Target, the carrier domain-containing protein from bacteria: MTKDDVFAAVKEVILDTLPDLDASLVTPERSLSELGANSVDRAEIVVSSMAALRVKASALELREAKNIGGLVDILHGKTEVRA

Starting antibody Fv: VH: QVQLQESGPGLVKPSETLSLTCTVSGGFSKVIIYYLGWIRQPPGKGLEWIGSIDQSRSTYYNPSLKSRVTISVDTSKNQFSLKMNSMTAADTAVYYCARARHYYPNLTLDVAILIIGYWGQGTLVTVSS VL: QSALTQPPSVSGAPGQRVAISCTGSSAKSEAGNVRHWYQQLPRTAPKLLIYGNTRRRSGVPDRFSGSQSGTSASLVITGLQPEDEADYFCQSYDDSVFYIVFGTGTKVTVL

Modelled complex:
């Protein structure tokens, strides 16, 4: 999967979790908390993204993500190992 | 975002077949694992799950209704449908289409529970006797 | 595993606390004991309020909380507001046979 494919998948999960969110606000530079995601929403987005992409990442690895782009980078790396 | 809208007749004669369609604006996700379903509510009463269909077109029905119910999907129209045979006055209800997906409560993929995150606005179906 | 039993109604004055129980028979799996809660305002569709026993959906005020113990779950509304007057349904899912079960429903009246 390309990084763009991974971003599109994560964006779809974000919008499904935060149904009132304007899709144009979902960019790699923004954090989930800036988009109004509380700690429960952020955990749900991460787990649902891993399920959608069929990958696993530890909580420690995912703590390194500072924004959506960072989350995408981590998950994209996991899709490369899986394949 | 995803929005669901029911369409179909508001009045059905006894013994006839109900046919409802749900249009999914935003289309069918190729990423999220979800189930499309129908739920009904008789006036002033509770909610009853009728059945669901998954992305592989496998169907799941409430055992009490299974003999009368067919759910199908038309991906080219972003629609899924309910047919319910042999309608009676007891089937008078508001019918909702809905989209459910798995939720993973412990940050693991081992336990999946089903939540209904999107509901249509509902359509009243009256069966005249 | 037929129905989830809820009280038919509860009431409270503005600012008070109300609790809604949701009691079922034993489930064969942990997934079947998990409860979700829906709010249905008058003449509207239900909306997901609480999922996974305790997790508030985005936009739900923190005066709504959920808990679970065994086959019983509870929804609590603190600081009751007039706009909380609605029907509330719990829901579970029997993953062994793909079966979605709703509670009998509870009408919350704000006095």
């Amino acid at each position: 999967m390309t990084k763009d494919d991974v971003f599109a998948a994560v964006k779809e999960v974000i919008l499904d979790t935060l149904p009132d969110l304007d899709a144009s606000l979902v960019t790699p530079e923004r954090s989930l908390s800036e988009l109004g995601a509380n700690s429960v929403d952020r955990a749900e987005i991460v787990v649902s993204s891993m399920a959608a992409l069929r990958v696993k990442a530890s909580a420690l690895e995912l703590r390194e993500a500072k924004n959506i782009g960072g989350l995408v980078d981590i998950l994209h790396g996991k899709t490369e190992v899986r394949a | 975002q995803v929005q669901l809208q029911e369409s179909g007749p508001g009045l059905v004669k006894p013994s006839e077949t109900l046919s409802l369609t749900c249009t999914v604006s935003g289309g069918f996700s190729k990423v999220i694992i979800y189930y499309l379903g129908w739920i009904r509510q008789p006036p002033g009463k509770g909610l009853e799950w009728i059945g669901s269909i998954d992305q592989s077109r496998s169907t799941y029905y409430n055992p009490s209704l299974k003999s009368r119910v067919t759910i199908s999907v038309d991906t080219s129209k972003n629609q899924f449908s309910l047919k319910m045979n042999s309608m009676t006055a007891a089937d008078t209800a508001v019918y909702y289409c809905a989209r459910a997906r798995h939720y993973y409560p412990n940050l693991t993929l081992d336990v999946a529970i089903l939540i209904i995150g999107y509901w249509g606005q509902g359509t009243l179906v009256t069966v005249s006797s | 595993q037929s129905a989830l039993t809820q009280p038919p109604s509860v009431s409270g004055a503005p600012g008070q606390r109300v609790a809604i129980s949701c009691t079922g028979s034993s489930a064969k799996s942990e997934a079947g004991n998990v409860r979700h809660w829906y709010q249905q305002l008058p003449r509207t569709a239900p909306k997901l309020l609480i999922y996974g026993n305790t997790r508030r959906r985005s936009g739900v005020p923190d005066r709504f909380s959920g808990s679970q113990s065994g086959t019983s779950a509870s929804l609590v509304i603190t600081g009751l507001q007039p706009e909380d007057e609605a029907d509330y349904f719990c829901q579970s899912y029997d993953d062994s046979v793909f079966y979605i079960v709703f509670g009998t429903g509870t009408k919350v009246t704000v006095l």

The site considered here comprised helical stretches of the target at Asp5–Thr17 and Val40–Leu53, together with nearby loops, and mixed acidic side chains with small nonpolar ones. Antibody residues carry the prefix H: (heavy) or L: (light) and are numbered sequentially along each chain; target residues have no prefix.

All structures and outcomes were computed by structure prediction rather than measured. Each mutant was compared with the parent sequence, meaning the best design up to that point. The starting Fv could not be placed on the target with confidence.

## Mutant 1

H:Tyr103Glu with H:Tyr118Lys was disfavored by the calculation. Two CDR-H3 aromatic rings became charged side chains, but neither parent nor mutant had a reliable pose, so contacts could not explain the result.

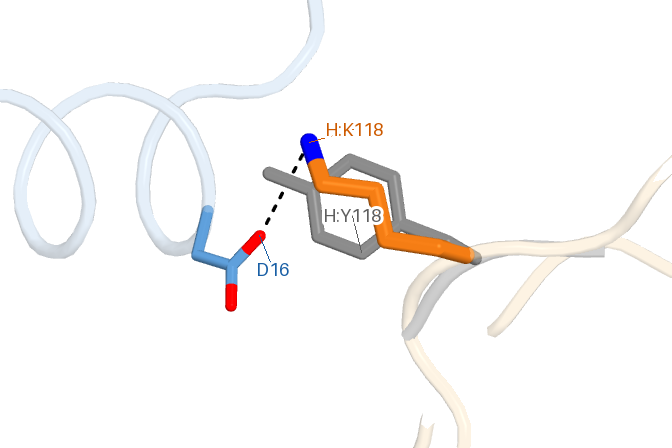
H:Tyr118Lys near Asp16, with the old binder laid onto the new pose (old side chain gray, new orange, target residues blue). In every panel, a dashed line is a polar contact in that particular model; a bond that most other predictions lack is treated as absent in the text.

## Mutant 2

H:His102Tyr with H:Tyr104Leu scored below the parent sequence. CDR-H3 gained a phenol ring at one position and lost one at another. Its placement remained uncertain, and the starting sequence was kept.

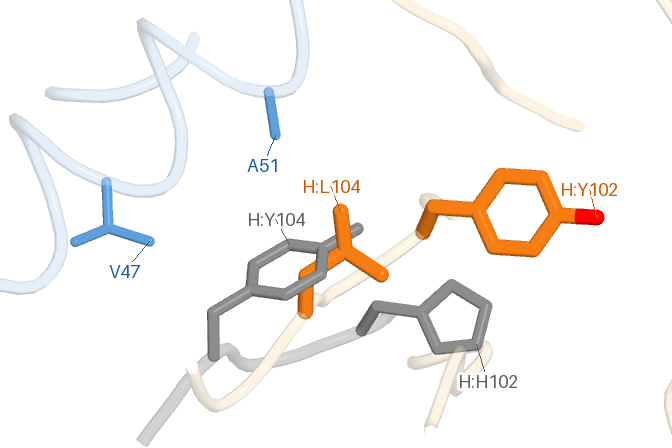
H:Tyr104Leu and H:His102Tyr, shown with Val47 and Ala51.

## Mutant 3

H:Ser29Ala with H:Ile32Val came out ahead in the prediction and became the parent sequence. These CDR-H1 substitutions removed a hydroxyl and a methyl group, respectively. The Fv now adopted a defined pose, although neither new residue touched the target consistently, so any benefit may have come through the shape of the loop.

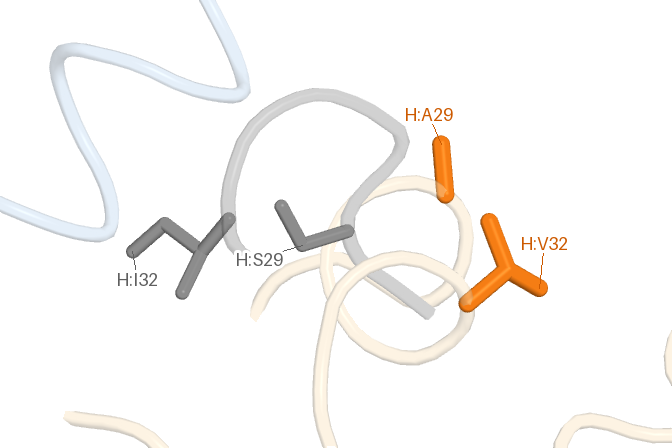
H:Ile32Val and H:Ser29Ala, with the old binder laid onto the new pose and no target residue close enough to draw.

## Mutant 4

H:Leu109Phe with H:Tyr118His was predicted to be tolerated, with essentially no change. In CDR-H3, the leucine had rested on Ala51, whereas the larger phenylalanine also reached Val47 and Lys56. The histidine only grazed Asp16, against which the tyrosine had packed. Gain and loss may have canceled, and neither substitution was carried forward.

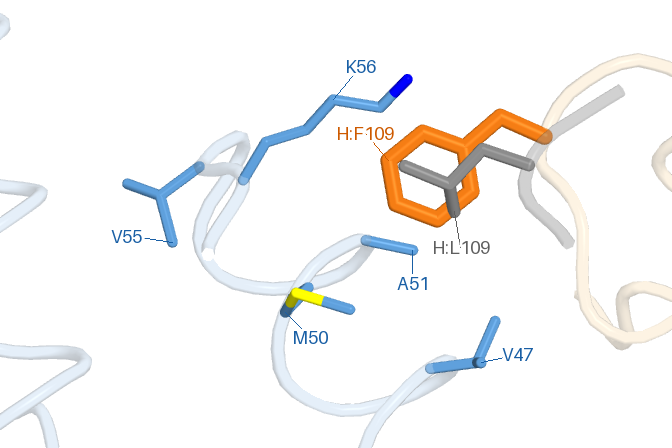
H:Leu109Phe beside Val47, Ala51 and Lys56.

## Mutant 5

H:Ala29Ser with L:Tyr93Phe was strongly favored by the calculation, and both entered the parent sequence. The restored CDR-H1 serine hydrogen-bonded to Glu12, which alanine's side chain cannot do. Position L:93, in CDR-L3, made no lasting contact with either ring.

The surrounding interface also rearranged. H:Tyr34 gained hydrogen bonds to Glu12 and Asp16, H:Tyr118 exchanged packing on Asp16 for a hydrogen bond to the Leu15 backbone, and H:Arg99 lost a salt bridge to Glu12. Hydroxyl donors plausibly suited this acidic helix, but the two substitutions' contributions could not be separated.

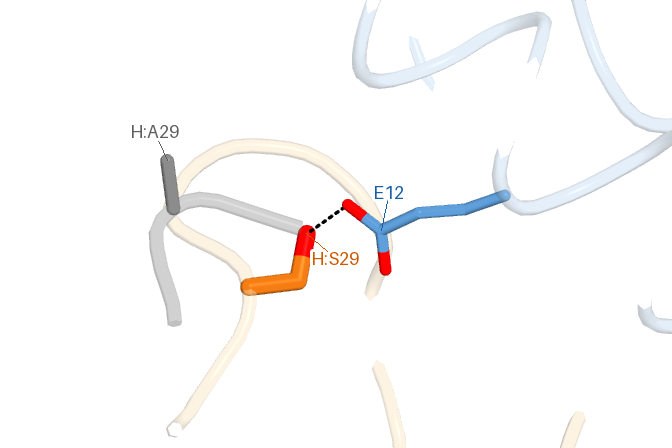
H:Ala29Ser next to Glu12.

## Mutant 6

H:Ile33Val with H:Leu109Tyr fell far behind in the prediction. The CDR-H1 valine lost the isoleucine's marginal contact with Arg54. Where leucine had packed on Val47 and Ala51, tyrosine lay against Met50, Ala51 and Lys56 and hydrogen-bonded to the backbone of Met50, Ala51 and Val55. Further contacts appeared elsewhere, so lost contacts did not readily explain the decline.

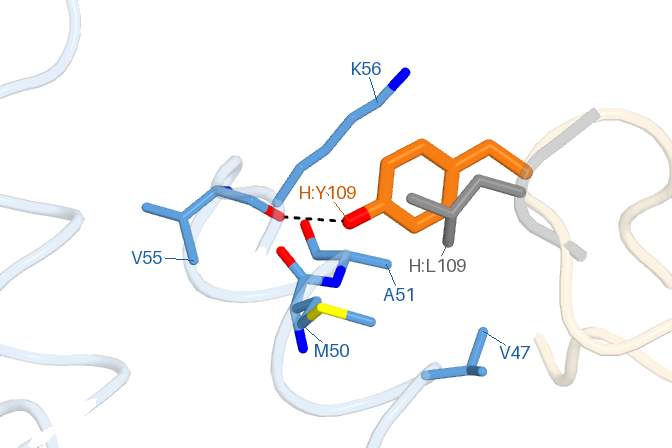
H:Leu109Tyr among Val47, Met50, Ala51, Val55 and Lys56.

## Mutant 7

H:Ser29Asp with H:Val32Ile was computed to be highly unfavorable. Aspartate lost the serine's hydrogen bond to Glu12, as expected for like charges. Valine had by now settled against Ala9 and Glu12, whereas isoleucine touched Glu12 and Ala52. H:Lys30 gained a salt bridge to Glu12, but H:Tyr34 lost its hydrogen bonds to Glu12 and Asp16. Either repulsion or extra bulk could have displaced CDR-H1.

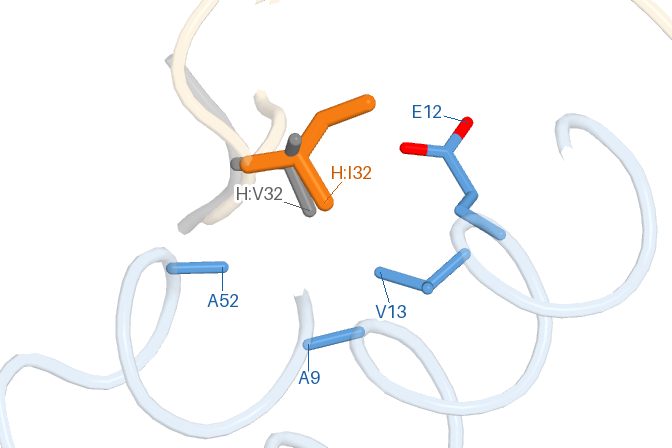
H:Val32Ile with Ala9, Glu12, Val13 and Ala52.

## Mutant 8

H:Arg101Glu with H:Leu109Val was predicted to be severely damaging, and no reliable pose remained. The CDR-H3 arginine had packed on Asp16 and formed a salt bridge with Glu44, so a glutamate there would probably be repelled. The shorter valine may also have reached Val47 and Ala51 less well than leucine.

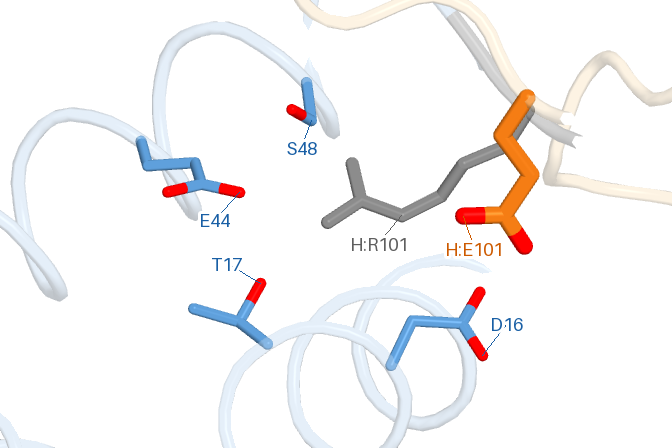
H:Arg101Glu laid onto the earlier design's pose, with Asp16, Thr17, Glu44 and Ser48.

## Mutant 9

L:Arg55His with L:Arg57His scored far below the parent sequence. In CDR-L2, L:His55 still touched Val40 but lacked the arginine's salt bridges to Asp41 and Glu44, consistent with a shorter, mostly neutral side chain. L:His57 kept the contact with Pro19 and added Thr17. H:Tyr34 also lost its hydrogen bonds to Glu12 and Asp16, suggesting a shift across the interface.

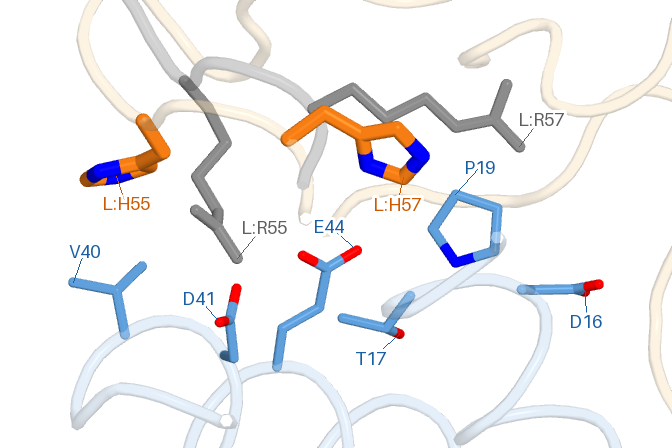
L:Arg55His and L:Arg57His facing Thr17, Pro19, Val40, Asp41 and Glu44.

## Mutant 10

The calculation heavily disfavored H:Arg99Ser with L:Arg55Ser, leaving the Fv's placement uncertain. In the parent, H:Arg99 of CDR-H3 had paired with Asp16, and L:Arg55 with Asp41 and Glu44. Serine offered neither the charge nor the reach for these salt bridges.

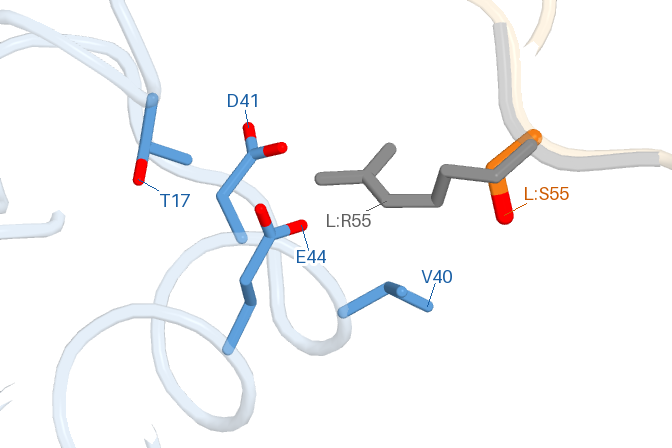
L:Arg55Ser laid onto the earlier design's pose, with Thr17, Val40, Asp41 and Glu44.

## Mutant 11

H:Leu109Phe with L:Arg55Thr came out far behind, without a dependable pose. Phenylalanine replaced the leucine on Val47 and Ala51, while threonine removed the charge facing Asp41 and Glu44. Because phenylalanine had been tolerated in mutant 4, albeit in another background, the missing arginine was the likelier cause.

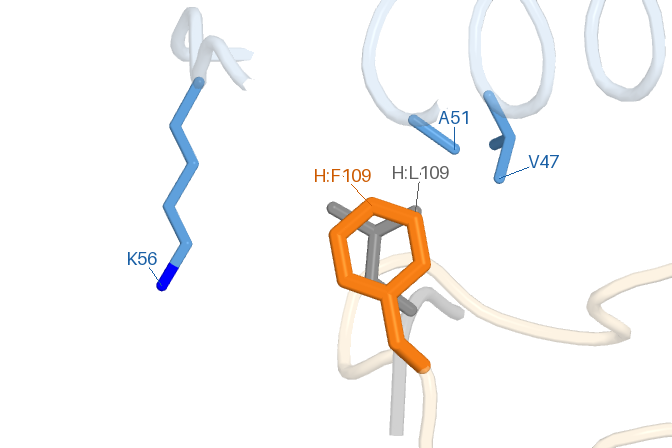
H:Leu109Phe near Val47, Ala51 and Lys56.

## Mutant 12

H:Val32Leu with H:Tyr104Arg was computed to be very unfavorable. Leucine left the valine's position on Ala9 and Glu12 and met Arg54 instead. The CDR-H3 arginine kept the tyrosine's contact with Ala51 but not with Val47. H:Val31 also lost contact with Met1, and H:Leu109 with Ala51. As in mutant 7, a larger residue at H:32 seemed to fit poorly, and a charge may have been ill suited to the nonpolar Val47–Ala51 patch.

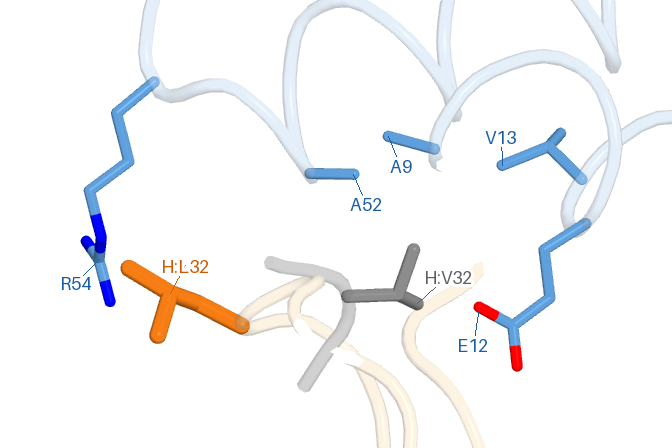
H:Val32Leu with Ala9, Glu12, Ala52 and Arg54.

## Mutant 13

For H:Tyr103Leu with L:Arg57Asp, the prediction was one of severe damage, with no well-defined pose. The CDR-H3 tyrosine had lain against Glu44 and the CDR-L2 arginine against Pro19. Losing the ring, or bringing a carboxylate toward an acidic surface, could each have contributed.

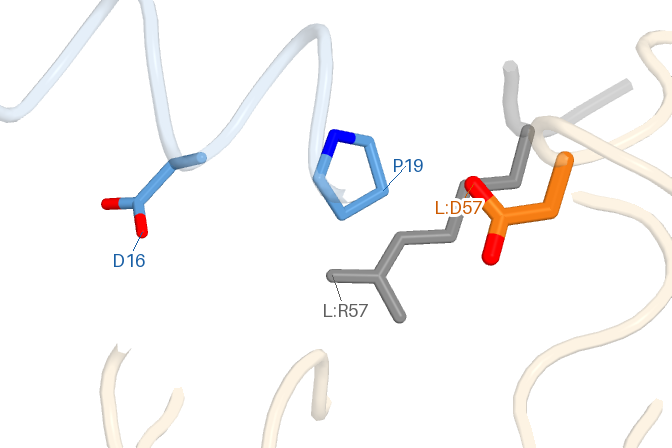
L:Arg57Asp near Asp16 and Pro19.

## Mutant 14

H:Arg101Lys with L:Arg57Lys scored well below the parent sequence, by a large margin, and could not be placed reliably. Both substitutions preserved charge, so charge alone appeared insufficient. Arginine's longer side chain and flat guanidinium group may have been needed to span Asp16 and Glu44 from H:101, or to cover Pro19 from L:57.

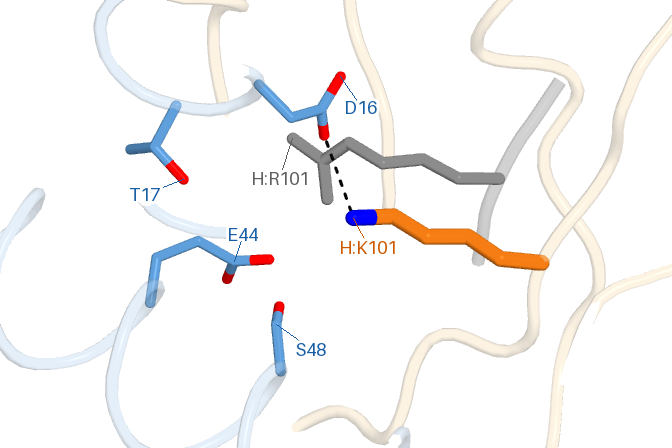
H:Arg101Lys among Asp16, Thr17, Glu44 and Ser48.

## Mutant 15

L:Tyr51Phe with L:Ser58Leu was strongly disfavored by the calculation. The framework tyrosine had packed against Glu44 and hydrogen-bonded to it; phenylalanine, lacking the hydroxyl, merely brushed Asp41. In CDR-L2, leucine touched Leu18 as serine had. CDR-H1 also lost contacts with Met1, Ala9 and Glu12. The missing hydroxyl was a plausible cause, though it was not tested alone.

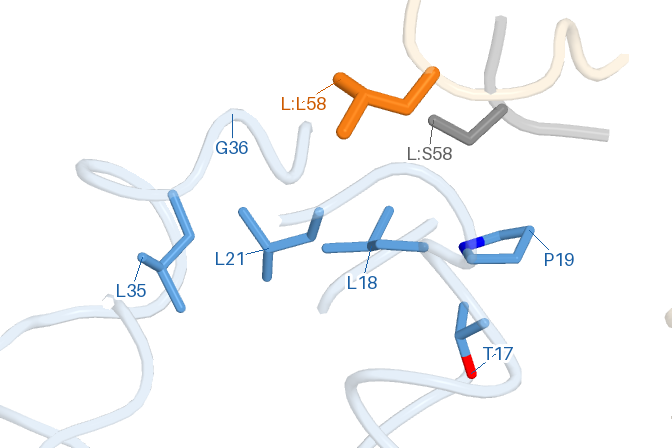
L:Ser58Leu near Thr17, Leu18, Pro19 and Leu21.

## Mutant 16

H:Arg57Gly with H:Ile113Val was predicted to be advantageous, and both were carried forward. Neither position, in CDR-H2 and CDR-H3 respectively, contacted the target consistently before or after. H:Tyr118 even lost hydrogen bonds to Asp16 and the Leu15 backbone, so the contacts did not account for the gain.

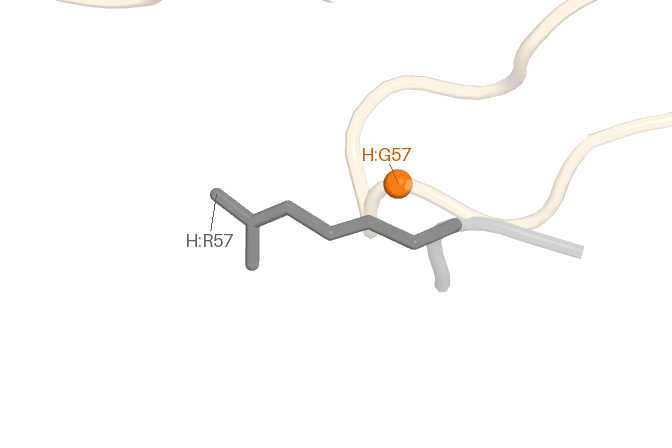
H:Arg57Gly, with no target residue close enough to draw.

## Final design and site preferences

Mutant 16 was the best design overall: VH: QVQLQESGPGLVKPSETLSLTCTVSGGFSKVVIYYLGWIRQPPGKGLEWIGSIDQSGSTYYNPSLKSRVTISVDTSKNQFSLKMNSMTAADTAVYYCARARHYYPNLTLDVAVLIIGYWGQGTLVTVSS VL: QSALTQPPSVSGAPGQRVAISCTGSSAKSEAGNVRHWYQQLPRTAPKLLIYGNTRRRSGVPDRFSGSQSGTSASLVITGLQPEDEADYFCQSFDDSVFYIVFGTGTKVTVL

It differed from the start by H:Ile32Val, H:Arg57Gly, H:Ile113Val and L:Tyr93Phe, and came out far ahead of it, with a confidently predicted interface.

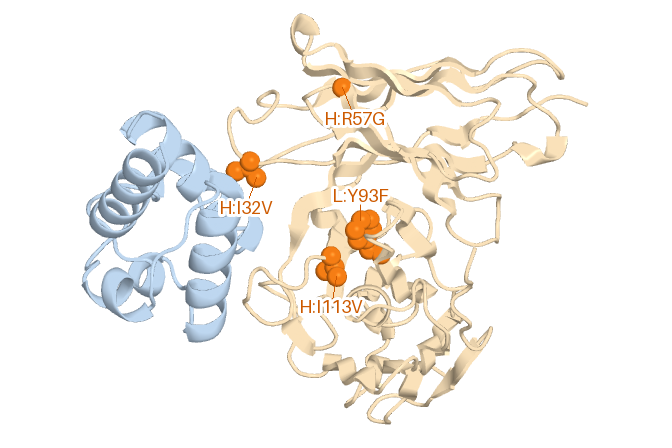
The whole final complex, with the target pale blue, the binder pale orange and side chains that differ from the start as orange spheres.

Because substitutions were made in pairs, preferences at individual positions remained inferences. The predictions chiefly favored arginines facing the target's carboxylates: H:Arg99 at Asp16, H:Arg101 between Asp16 and Glu44, and L:Arg55 at Asp41 and Glu44. H:Lys30 added a salt bridge to Asp5. Hydroxyl donors complemented these charges, with H:Ser29 at Glu12, H:Tyr34 at Asp16 and L:Tyr51 at Glu44.

For packing, the predictions favored a compact valine at H:32 against Ala9 and Glu12, beside H:Val31 on Met1 and Ala9. Large uncharged side chains, H:Tyr103, H:Tyr104, H:Leu107 and H:Leu109, covered the helix from Ala43 to Ala51, and L:Arg57 lay over Pro19.

The predictions argued against introducing acidic residues at this interface, replacing its arginines (even with lysine), removing hydroxyls that met carboxylates, and enlarging H:32. Additional contacts around H:109 brought no evident predicted advantage.